# Shaping an antibody Fv against a bacterial N-acetyltransferase

Target N-acetyltransferase: MEIKRGDYWLTDQKEKMDLSVIHSLLTSVYWAEGRSFETVKLSVENSYCLALFHKTQQIGFARVITDYCTLAYLCDVFILPQFQGQGLGKWLIQNVLNSDRLKAVQKFMLATGDAHGLYAQFGFGRLKHPEIYMELKK

Starting Fv, numbered sequentially along each chain: VH: EVQLQQSGAELVRAGSSVKMSCKASGYEITGRNINWVKQRPGQGLEWIGYIHPFDDSAKYNEKFKGKTTLTVDKSSSTAYMQLRSLTSEDSAVYFCARWPGIGFGPNDNYWGQGTTLTVSS VL: DISMTQGTSSLSARLGDRVTISCRASQDIFFFLNWYQQKPDGTVSLLIYYAPVLQSGVPSRFSGSGSGTDYSLTISTLEQEDIATYFCQQPRRSPYTFGGGTKLEIK

In silico complex, binder last:
Amino acid sequence: MEIKRGDYWLTDQKEKMDLSVIHSLLTSVYWAEGRSFETVKLSVENSYCLALFHKTQQIGFARVITDYCTLAYLCDVFILPQFQGQGLGKWLIQNVLNSDRLKAVQKFMLATGDAHGLYAQFGFGRLKHPEIYMELKK
Amino acid sequence: EVQLQQSGAELVRAGSSVKMSCKASGYEITGRNINWVKQRPGQGLEWIGYIHPFDDSAKYNEKFKGKTTLTVDKSSSTAYMQLRSLTSEDSAVYFCARWPGIGFGPNDNYWGQGTTLTVSS
Amino acid sequence: DISMTQGTSSLSARLGDRVTISCRASQDIFFFLNWYQQKPDGTVSLLIYYAPVLQSGVPSRFSGSGSGTDYSLTISTLEQEDIATYFCQQPRRSPYTFGGGTKLEIK
Repeated sequence: MEIKRGDYWLTDQKEKMDLSVIHSLLTSVYWAEGRSFETVKLSVENSYCLALFHKTQQIGFARVITDYCTLAYLCDVFILPQFQGQGLGKWLIQNVLNSDRLKAVQKFMLATGDAHGLYAQFGFGRLKHPEIYMELKK
Repeated sequence: EVQLQQSGAELVRAGSSVKMSCKASGYEITGRNINWVKQRPGQGLEWIGYIHPFDDSAKYNEKFKGKTTLTVDKSSSTAYMQLRSLTSEDSAVYFCARWPGIGFGPNDNYWGQGTTLTVSS
Repeated sequence: DISMTQGTSSLSARLGDRVTISCRASQDIFFFLNWYQQKPDGTVSLLIYYAPVLQSGVPSRFSGSGSGTDYSLTISTLEQEDIATYFCQQPRRSPYTFGGGTKLEIK
């Protein structure tokens, strides 16, 4: 898949994604700090990904942990700060949600500390039953 | 308006401990680390570590691991830094700060006013 | 660790001059470069982040540029209120290191 909007374009073709840029940007956030290049590579290989470009430069990324048919977990979403404020974040998320690869998925989940307003525009809401979710932290 | 307000100046004896605070006020401060920075007279700025208010995870500059403990009280929106086994080299101004990340949340970037610590022998 | 080096520790200029302060990283920091202003009263504020992005409320006479390991802060027309110490910082990899600072004075 390749979708254009002026000099901006989106692709889900992993061979076109810049793993060095992805690694550099992800390891600037607290939950991914210290994540190895090999871990980033494996996570990209084993997920559905959408990359955002301006001309030849990768400027954004989104990753979906999924089996393509039941559940999708949206994570690792970023756009370089100098490209924010132009509707590109909405465009990236819209194309993740509308991807033909994910058309069978009925439930999308994510976690955000500070972007609730953005995701609410796409129909994300608080968990209806948060009490049924558990985690094990190793 | 988001502000980081730090506790007042401290004068303490060498060998003791001190705990200083950094209170966030205004709107919610979720999604961003609270960093701590040291500035000694005649020396530059030095990153101590951060704490993330969401899950209390902390990361330290190795230079400060045995010296410092970072905590946060989410109910009061207050971050704390404890310094232990104080020496004269700990005399400095200490800042808490939030700077930009690459996420989509509000890009509020603030430094506290600083807390001056003087360690007497 | 990524070390940050500012070209000079102090700089004198006249009102109205164009001033450029340099900052070099020991390795590529991929535009992860912030500029801070510390006023004489000790107040620290963000001017520029991620290399060229001007912080909201900062006068347009301030600009940032650079890539890779070499970055700069420019004040196009120096004003009295710009007397301060300027620090660069890389927020790319912990420990998040700062340059040594450049003290700017009016001559």

All structures and binding effects here, however plausible, are computed rather than measured.

## 1. Heavy I102L and F104I

With heavy I102L and F104I in CDR-H3, computed binding goes up. The starting design has no reliable pose, but now heavy Leu102 rests against target Leu25, Val29, Leu80 and Pro81, while heavy Ile104 meets target Val77, Phe78, Ile79 and Leu118. These aliphatic side chains plausibly fit the hydrophobic surface better, though neither is tested alone. This variant becomes the template, the design on which further substitutions are made.

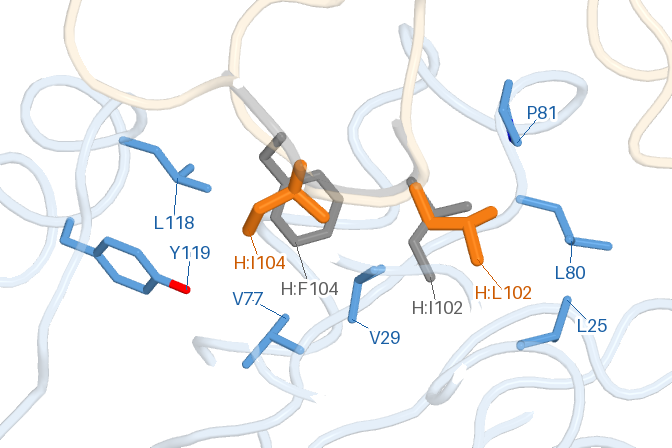
Heavy I102L and F104I near target Leu25, Val29, Val77 and Leu118, with old side chains gray, new ones orange and target residues blue. Dashes in these pictures mark polar contacts in a single prediction; the text follows the consensus of the predictions, so the two can differ.

## 2. Heavy N33P and light P52N

The calculation strongly disfavors heavy N33P (CDR-H1) with light P52N (CDR-L2). In the template, heavy Asn33 only grazes target Tyr30, and light Pro52 grazes target Gln82. Such slight contacts do not explain why the variant loses a dependable pose. Adding or removing proline may reshape a loop. The template stays.

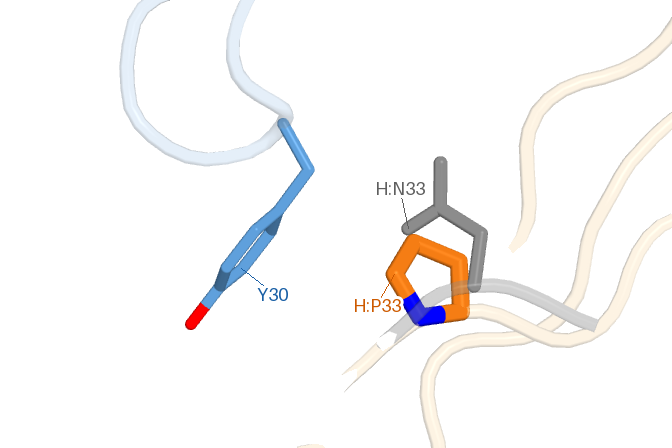
Heavy N33P near target Tyr30, with the variant laid onto the template's pose.

## 3. Light R92K and S94T

Light R92K and S94T, both in CDR-L3, raise computed binding. Light Lys92 keeps the hydrogen bond to target Ser24 but loses the one from its backbone to target Ser28. Light Thr94 hydrogen-bonds to target Glu33 as serine did and also packs against it, while light Tyr96 loses its bond to that glutamate. Threonine's extra methyl group may account for the gain. Both substitutions enter the template.

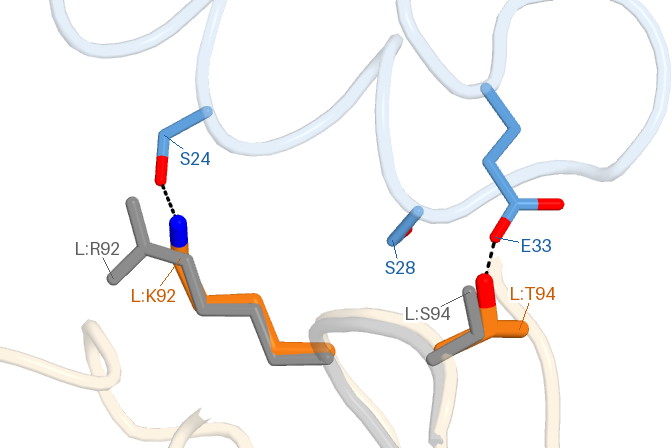
Light R92K and S94T with target Ser24, Ser28 and Glu33.

## 4. Heavy G101E

Computed binding goes up with heavy G101E in CDR-H3. The glycine brushed target Pro81 and Gln84, whereas the glutamate makes no lasting target contact.

Its neighbors change instead. Heavy Gly103 gains a backbone-to-backbone hydrogen bond with target Ile79, heavy Ile104 trades target Ile79 for Gly89, and light Phe31 reaches target Leu80. Heavy Leu102 and Pro106 lose packing on target Val29 and Asp114, respectively. Replacing a flexible glycine may settle the loop into a better shape. Heavy Glu101 is retained.

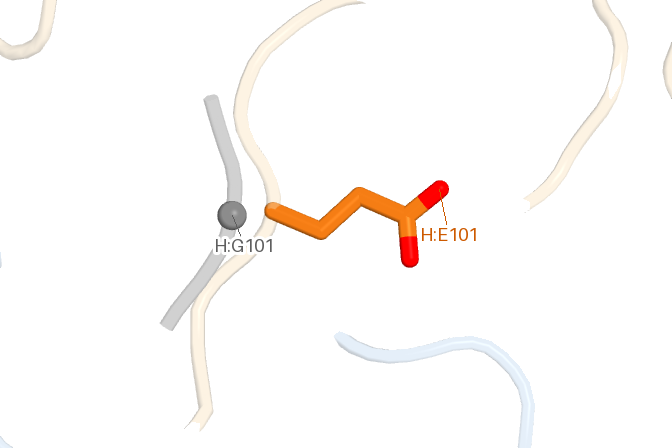
Heavy G101E, with no target residue close enough to be drawn.

## 5. Heavy K59D, light K92R and T94P

Combining heavy K59D (CDR-H2) with light K92R and T94P (CDR-L3) sends computed binding sharply down. Heavy Asp59 replaces a positive charge with a negative one beside target Glu33. Light Pro94 still packs on that glutamate but, lacking both a hydroxyl and a backbone NH, cannot hydrogen-bond to it. Light Arg92 loses the bond to target Ser24, and heavy Tyr50 leaves target Tyr30. Repulsion and lost hydrogen bonds probably both contribute. The template stands.

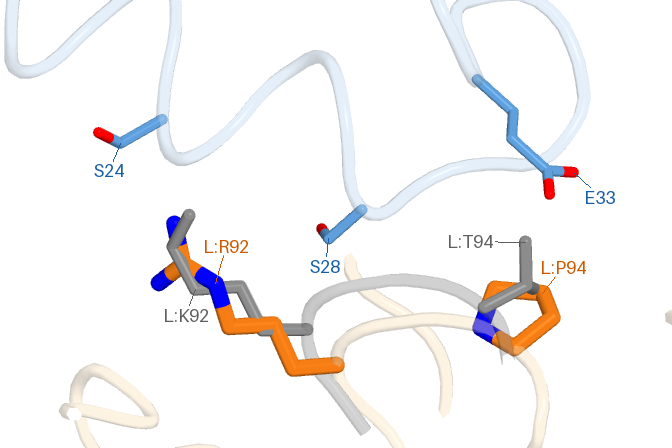
Light K92R and T94P with target Ser24, Ser28 and Glu33.

## 6. Heavy I104E and light F31W

Heavy I104E (CDR-H3) with light F31W (CDR-L1) is strongly disfavored by the calculation, and no trustworthy pose remains. Heavy Ile104 had nestled among target Val77, Gly89, Ile93 and Leu118, where burying a carboxylate should be costly. A bulkier tryptophan could also disturb the contact of light Phe31 with target Leu80. Neither is kept.

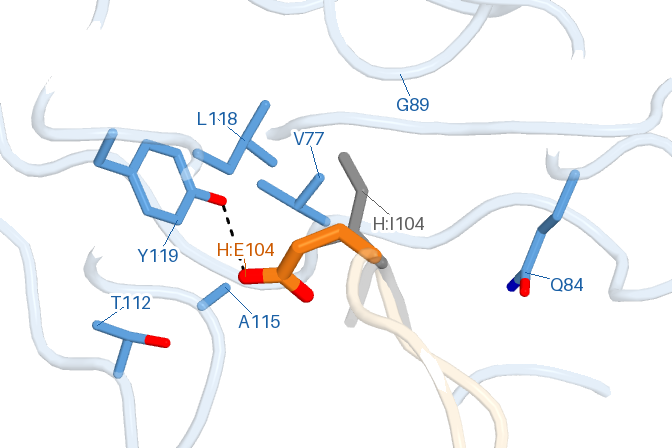
Heavy I104E among target Val77, Gly89, Leu118 and Tyr119.

## 7. Heavy I104N and light P91W

Computed binding falls steeply with heavy I104N (CDR-H3) and light P91W (CDR-L3), and the pose is again uncertain. Asparagine is uncharged, so the hydrophobic site around heavy position 104 may reject polarity in general. However, light Pro91 only skims target Ser28, and a large tryptophan there could be disruptive by itself. The template is unchanged.

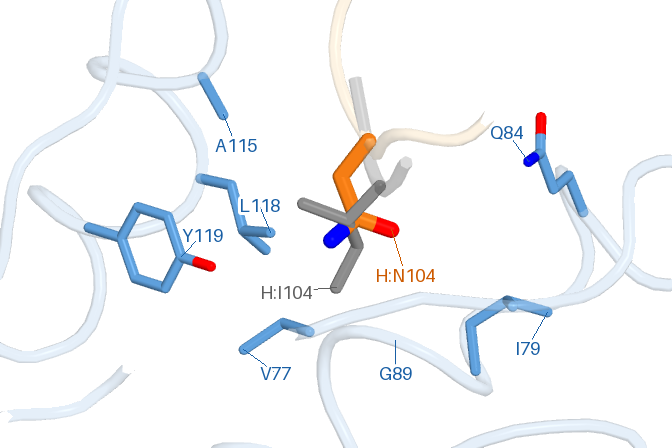
Heavy I104N near target Val77, Ile79, Gly89 and Leu118.

## 8. Heavy Y50F and S57L, light P91T

The calculation is essentially indifferent to heavy Y50F and S57L (CDR-H2) with light P91T (CDR-L3). Heavy Phe50 still packs on target Tyr30 but lacks the hydroxyl that bonded to target Glu33. Heavy Leu57 packs on Tyr30, which serine only brushed, and heavy His52 gains a hydrogen bond to it. Light Thr91 stays as peripheral as the proline. Gains and losses may cancel, and the template stays.

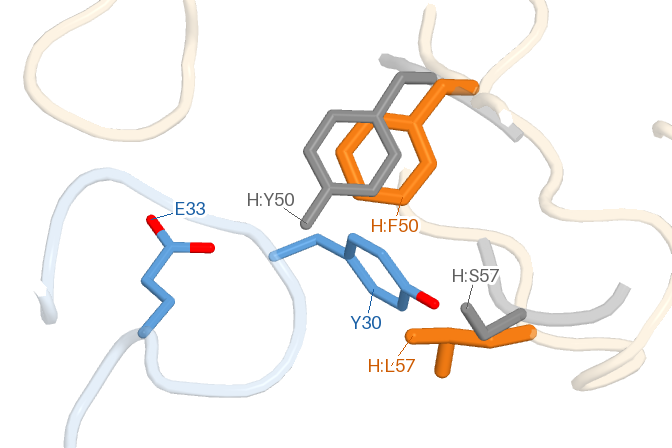
Heavy Y50F and S57L with target Tyr30 and Glu33.

## 9. Heavy S57A and L102F

Heavy S57A (CDR-H2) and L102F (CDR-H3) leave computed binding about level. Heavy Ala57 gives up a faint contact with target Tyr30. Heavy Phe102 keeps the leucine's contacts with target Leu25, Phe78 and Leu80 and adds Val29 and Pro81, but heavy Ile104 slips off target Gly89. The site seems to accommodate a ring without rewarding it. Neither substitution is adopted.

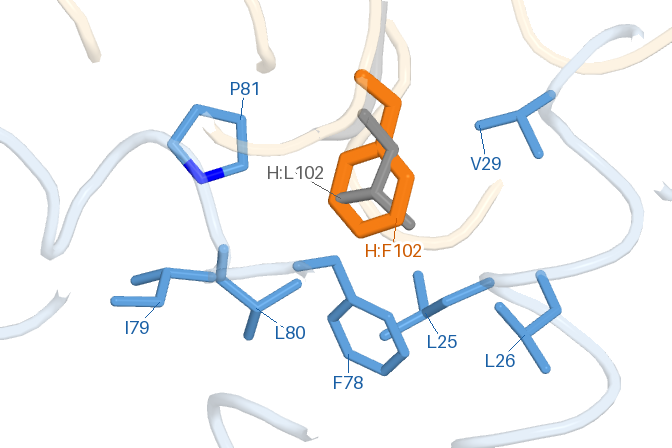
Heavy L102F against target Leu25, Val29, Phe78, Leu80 and Pro81.

## 10. Heavy R32Y and H52I

Pairing heavy R32Y (CDR-H1) with H52I (CDR-H2) is heavily disfavored, and the complex cannot be placed reliably. Heavy Arg32 lay at the edge of target Asp114, and heavy His52 packed on target Tyr30. Losing charge attraction or fitting a β-branched side chain against the tyrosine could be responsible. The template holds.

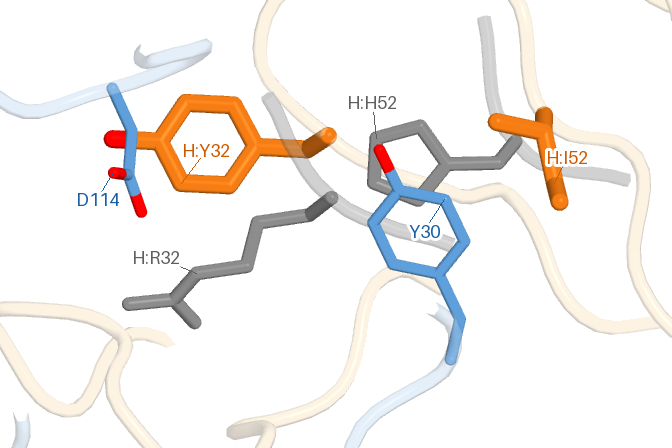
Heavy H52I and R32Y near target Tyr30 and Asp114, laid onto the template's pose.

## 11. Heavy R32N, light F31I and F32I

With heavy R32N (CDR-H1) and light F31I and F32I (CDR-L1), computed binding goes far down and no convincing pose emerges. Light Phe31 had covered target Leu80, and light Phe32 target Leu25 and Ser28. Isoleucine is hydrophobic too, but may lack the reach and flat face of a ring. The positive charge near target Asp114 is also gone, so the cause is unresolved. All are discarded.

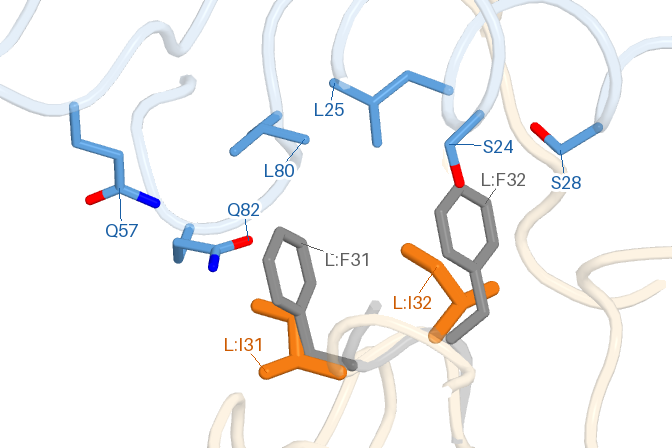
Light F32I and F31I near target Leu25, Ser28 and Leu80, laid onto the template's pose.

## 12. Heavy E28G and G105E

The calculation favors heavy E28G (CDR-H1) with G105E (CDR-H3). Heavy position 28 has no stable target contact before or after. Heavy Gly105 merely skirted target Gln84, Asp114 and Ala115, whereas Glu105 packs on target Leu118, presumably through its methylene groups. Heavy Leu102 regains target Val29 and heavy Pro106 meets target Gln84, while light Phe31 leaves target Leu80. Removing another CDR-H3 glycine may steady the loop. Both join the template.

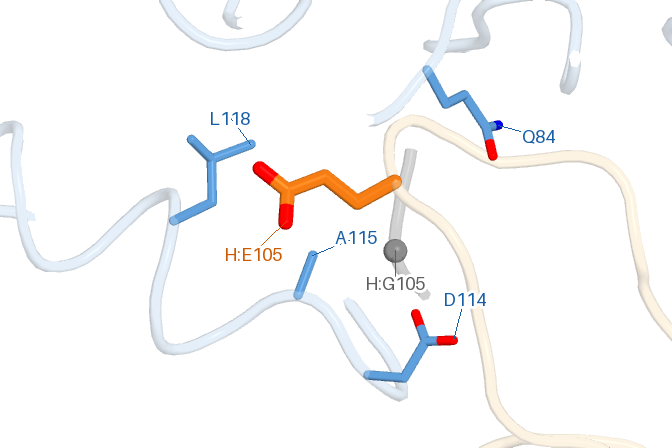
Heavy G105E with target Gln84, Asp114, Ala115 and Leu118.

## 13. Heavy R32F and D55E

Computed binding goes down with heavy R32F (CDR-H1) and D55E (CDR-H2). In the current template, heavy Arg32 forms a salt bridge with target Asp114, and phenylalanine preserves only the packing. Heavy Glu55 reaches further than aspartate, packing on target Tyr30 and pairing with target Lys137, but this apparently does not compensate. The template keeps both original residues.

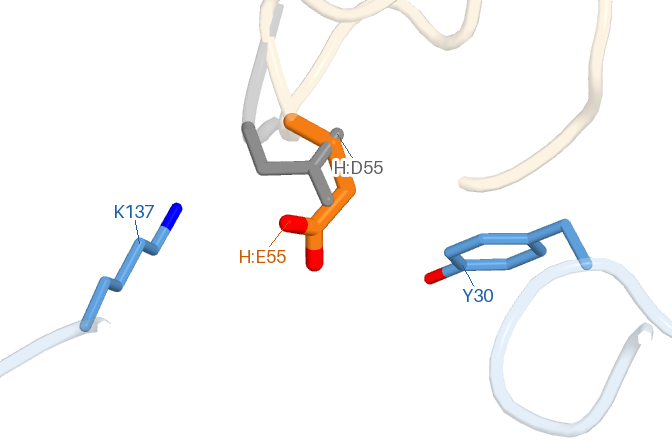
Heavy D55E with target Tyr30 and Lys137.

## 14. Heavy H52L, light P52N and K92R

Heavy H52L (CDR-H2), light P52N (CDR-L2) and light K92R (CDR-L3) are together favored by the calculation. Heavy Leu52 keeps the packing on target Tyr30 without histidine's hydrogen bond. Light Arg92 now bonds to the backbone of target Ser24, and both bonds to and packs on target Ser28. Light Asn52 remains marginal to target Gln82, but nearby light Tyr50 gains packing on target Leu80 and Gln82. Losses include the bond from heavy Tyr50 to target Glu33 and the packing of heavy Glu105 on target Leu118.

Both light substitutions appeared earlier in disfavored variants, so a combination's outcome cannot be assigned to each member. All three are carried forward.

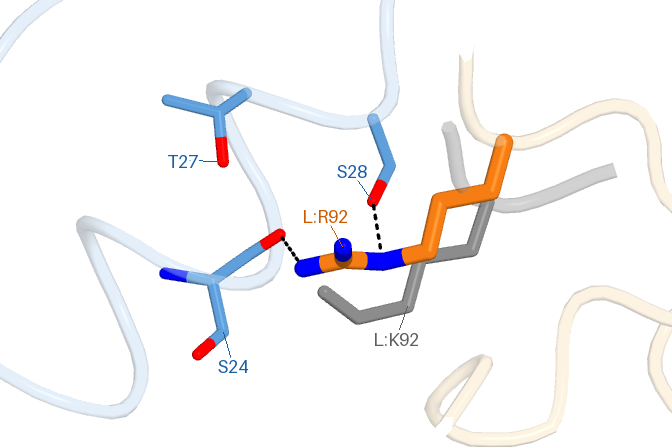
Light K92R with target Ser24, Thr27 and Ser28.

## 15. Heavy I29V and F54R

Computed binding hardly moves with heavy I29V (CDR-H1) and F54R (CDR-H2). Neither residue at heavy position 29 steadily contacts the target, and heavy Arg54 grazes target Tyr30 just as phenylalanine did. The template stays.

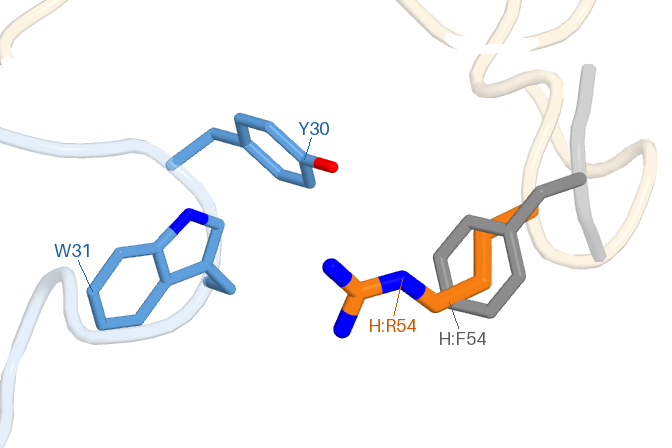
Heavy F54R near target Tyr30 and Trp31.

## 16. Heavy F54R

On its own, heavy F54R in CDR-H2 also leaves computed binding about the same. The arginine lightly touches target Thr112 and Gly113 as well as Tyr30, suggesting a rim position that tolerates very different chemistry. It is not retained.

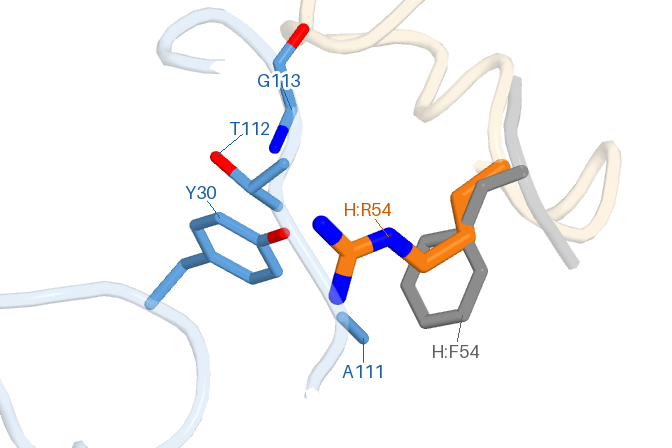
Heavy F54R near target Tyr30, Thr112 and Gly113.

## The resulting design

Variant 14 is the best overall, with a confidently modelled interface and computed binding far above the start. It carries heavy E28G, H52L, G101E, I102L, F104I and G105E, plus light P52N and S94T. Light position 92 is back to arginine.

Final sequences: VH: EVQLQQSGAELVRAGSSVKMSCKASGYGITGRNINWVKQRPGQGLEWIGYILPFDDSAKYNEKFKGKTTLTVDKSSSTAYMQLRSLTSEDSAVYFCARWPELGIEPNDNYWGQGTTLTVSS VL: DISMTQGTSSLSARLGDRVTISCRASQDIFFFLNWYQQKPDGTVSLLIYYANVLQSGVPSRFSGSGSGTDYSLTISTLEQEDIATYFCQQPRRTPYTFGGGTKLEIK

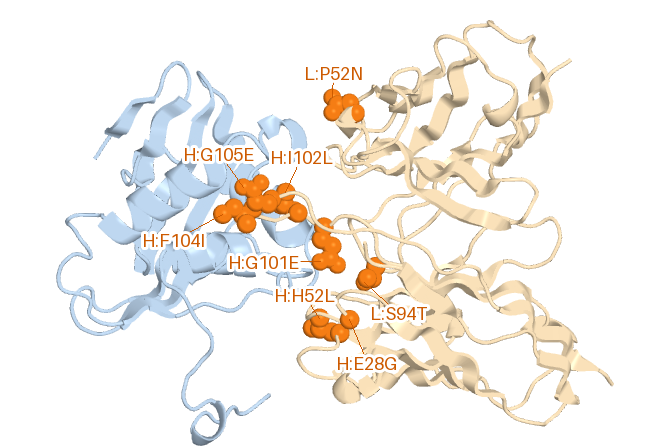
The final complex, with the target pale blue, the binder pale orange and side chains that differ from the start as orange spheres.

## What this target wants

The predictions favor a hydrophobic CDR-H3 tip: leucine at heavy 102 against target Leu25, Val29 and Phe78, and isoleucine at heavy 104 against target Val77, Gly89, Ile93 and Leu118. Between them, heavy Gly103 pairs its backbone with target Ile79. Designs with glutamate in place of the flanking glycines at heavy 101 and 105 fare better, perhaps through loop shape.

Around this core, the favored design sets aromatic rings against the target's helices: light Phe32 on target Leu25 and Ser28, and light Tyr49 and Tyr50 around target Pro81. Heavy Leu52 covers target Tyr30. Light Arg92, Arg93 and Thr94 supply hydrogen bonds to target Ser24, Thr27, Ser28 and Glu33, while heavy Arg32 and Asp55 complement the charges of target Asp114 and Lys137.

The calculations argue against polar residues at heavy 104, an acid or a lost hydrogen-bond donor beside target Glu33, trimming the CDR-L1 rings, and removing heavy Arg32. Each warning comes from combined substitutions and remains an inference.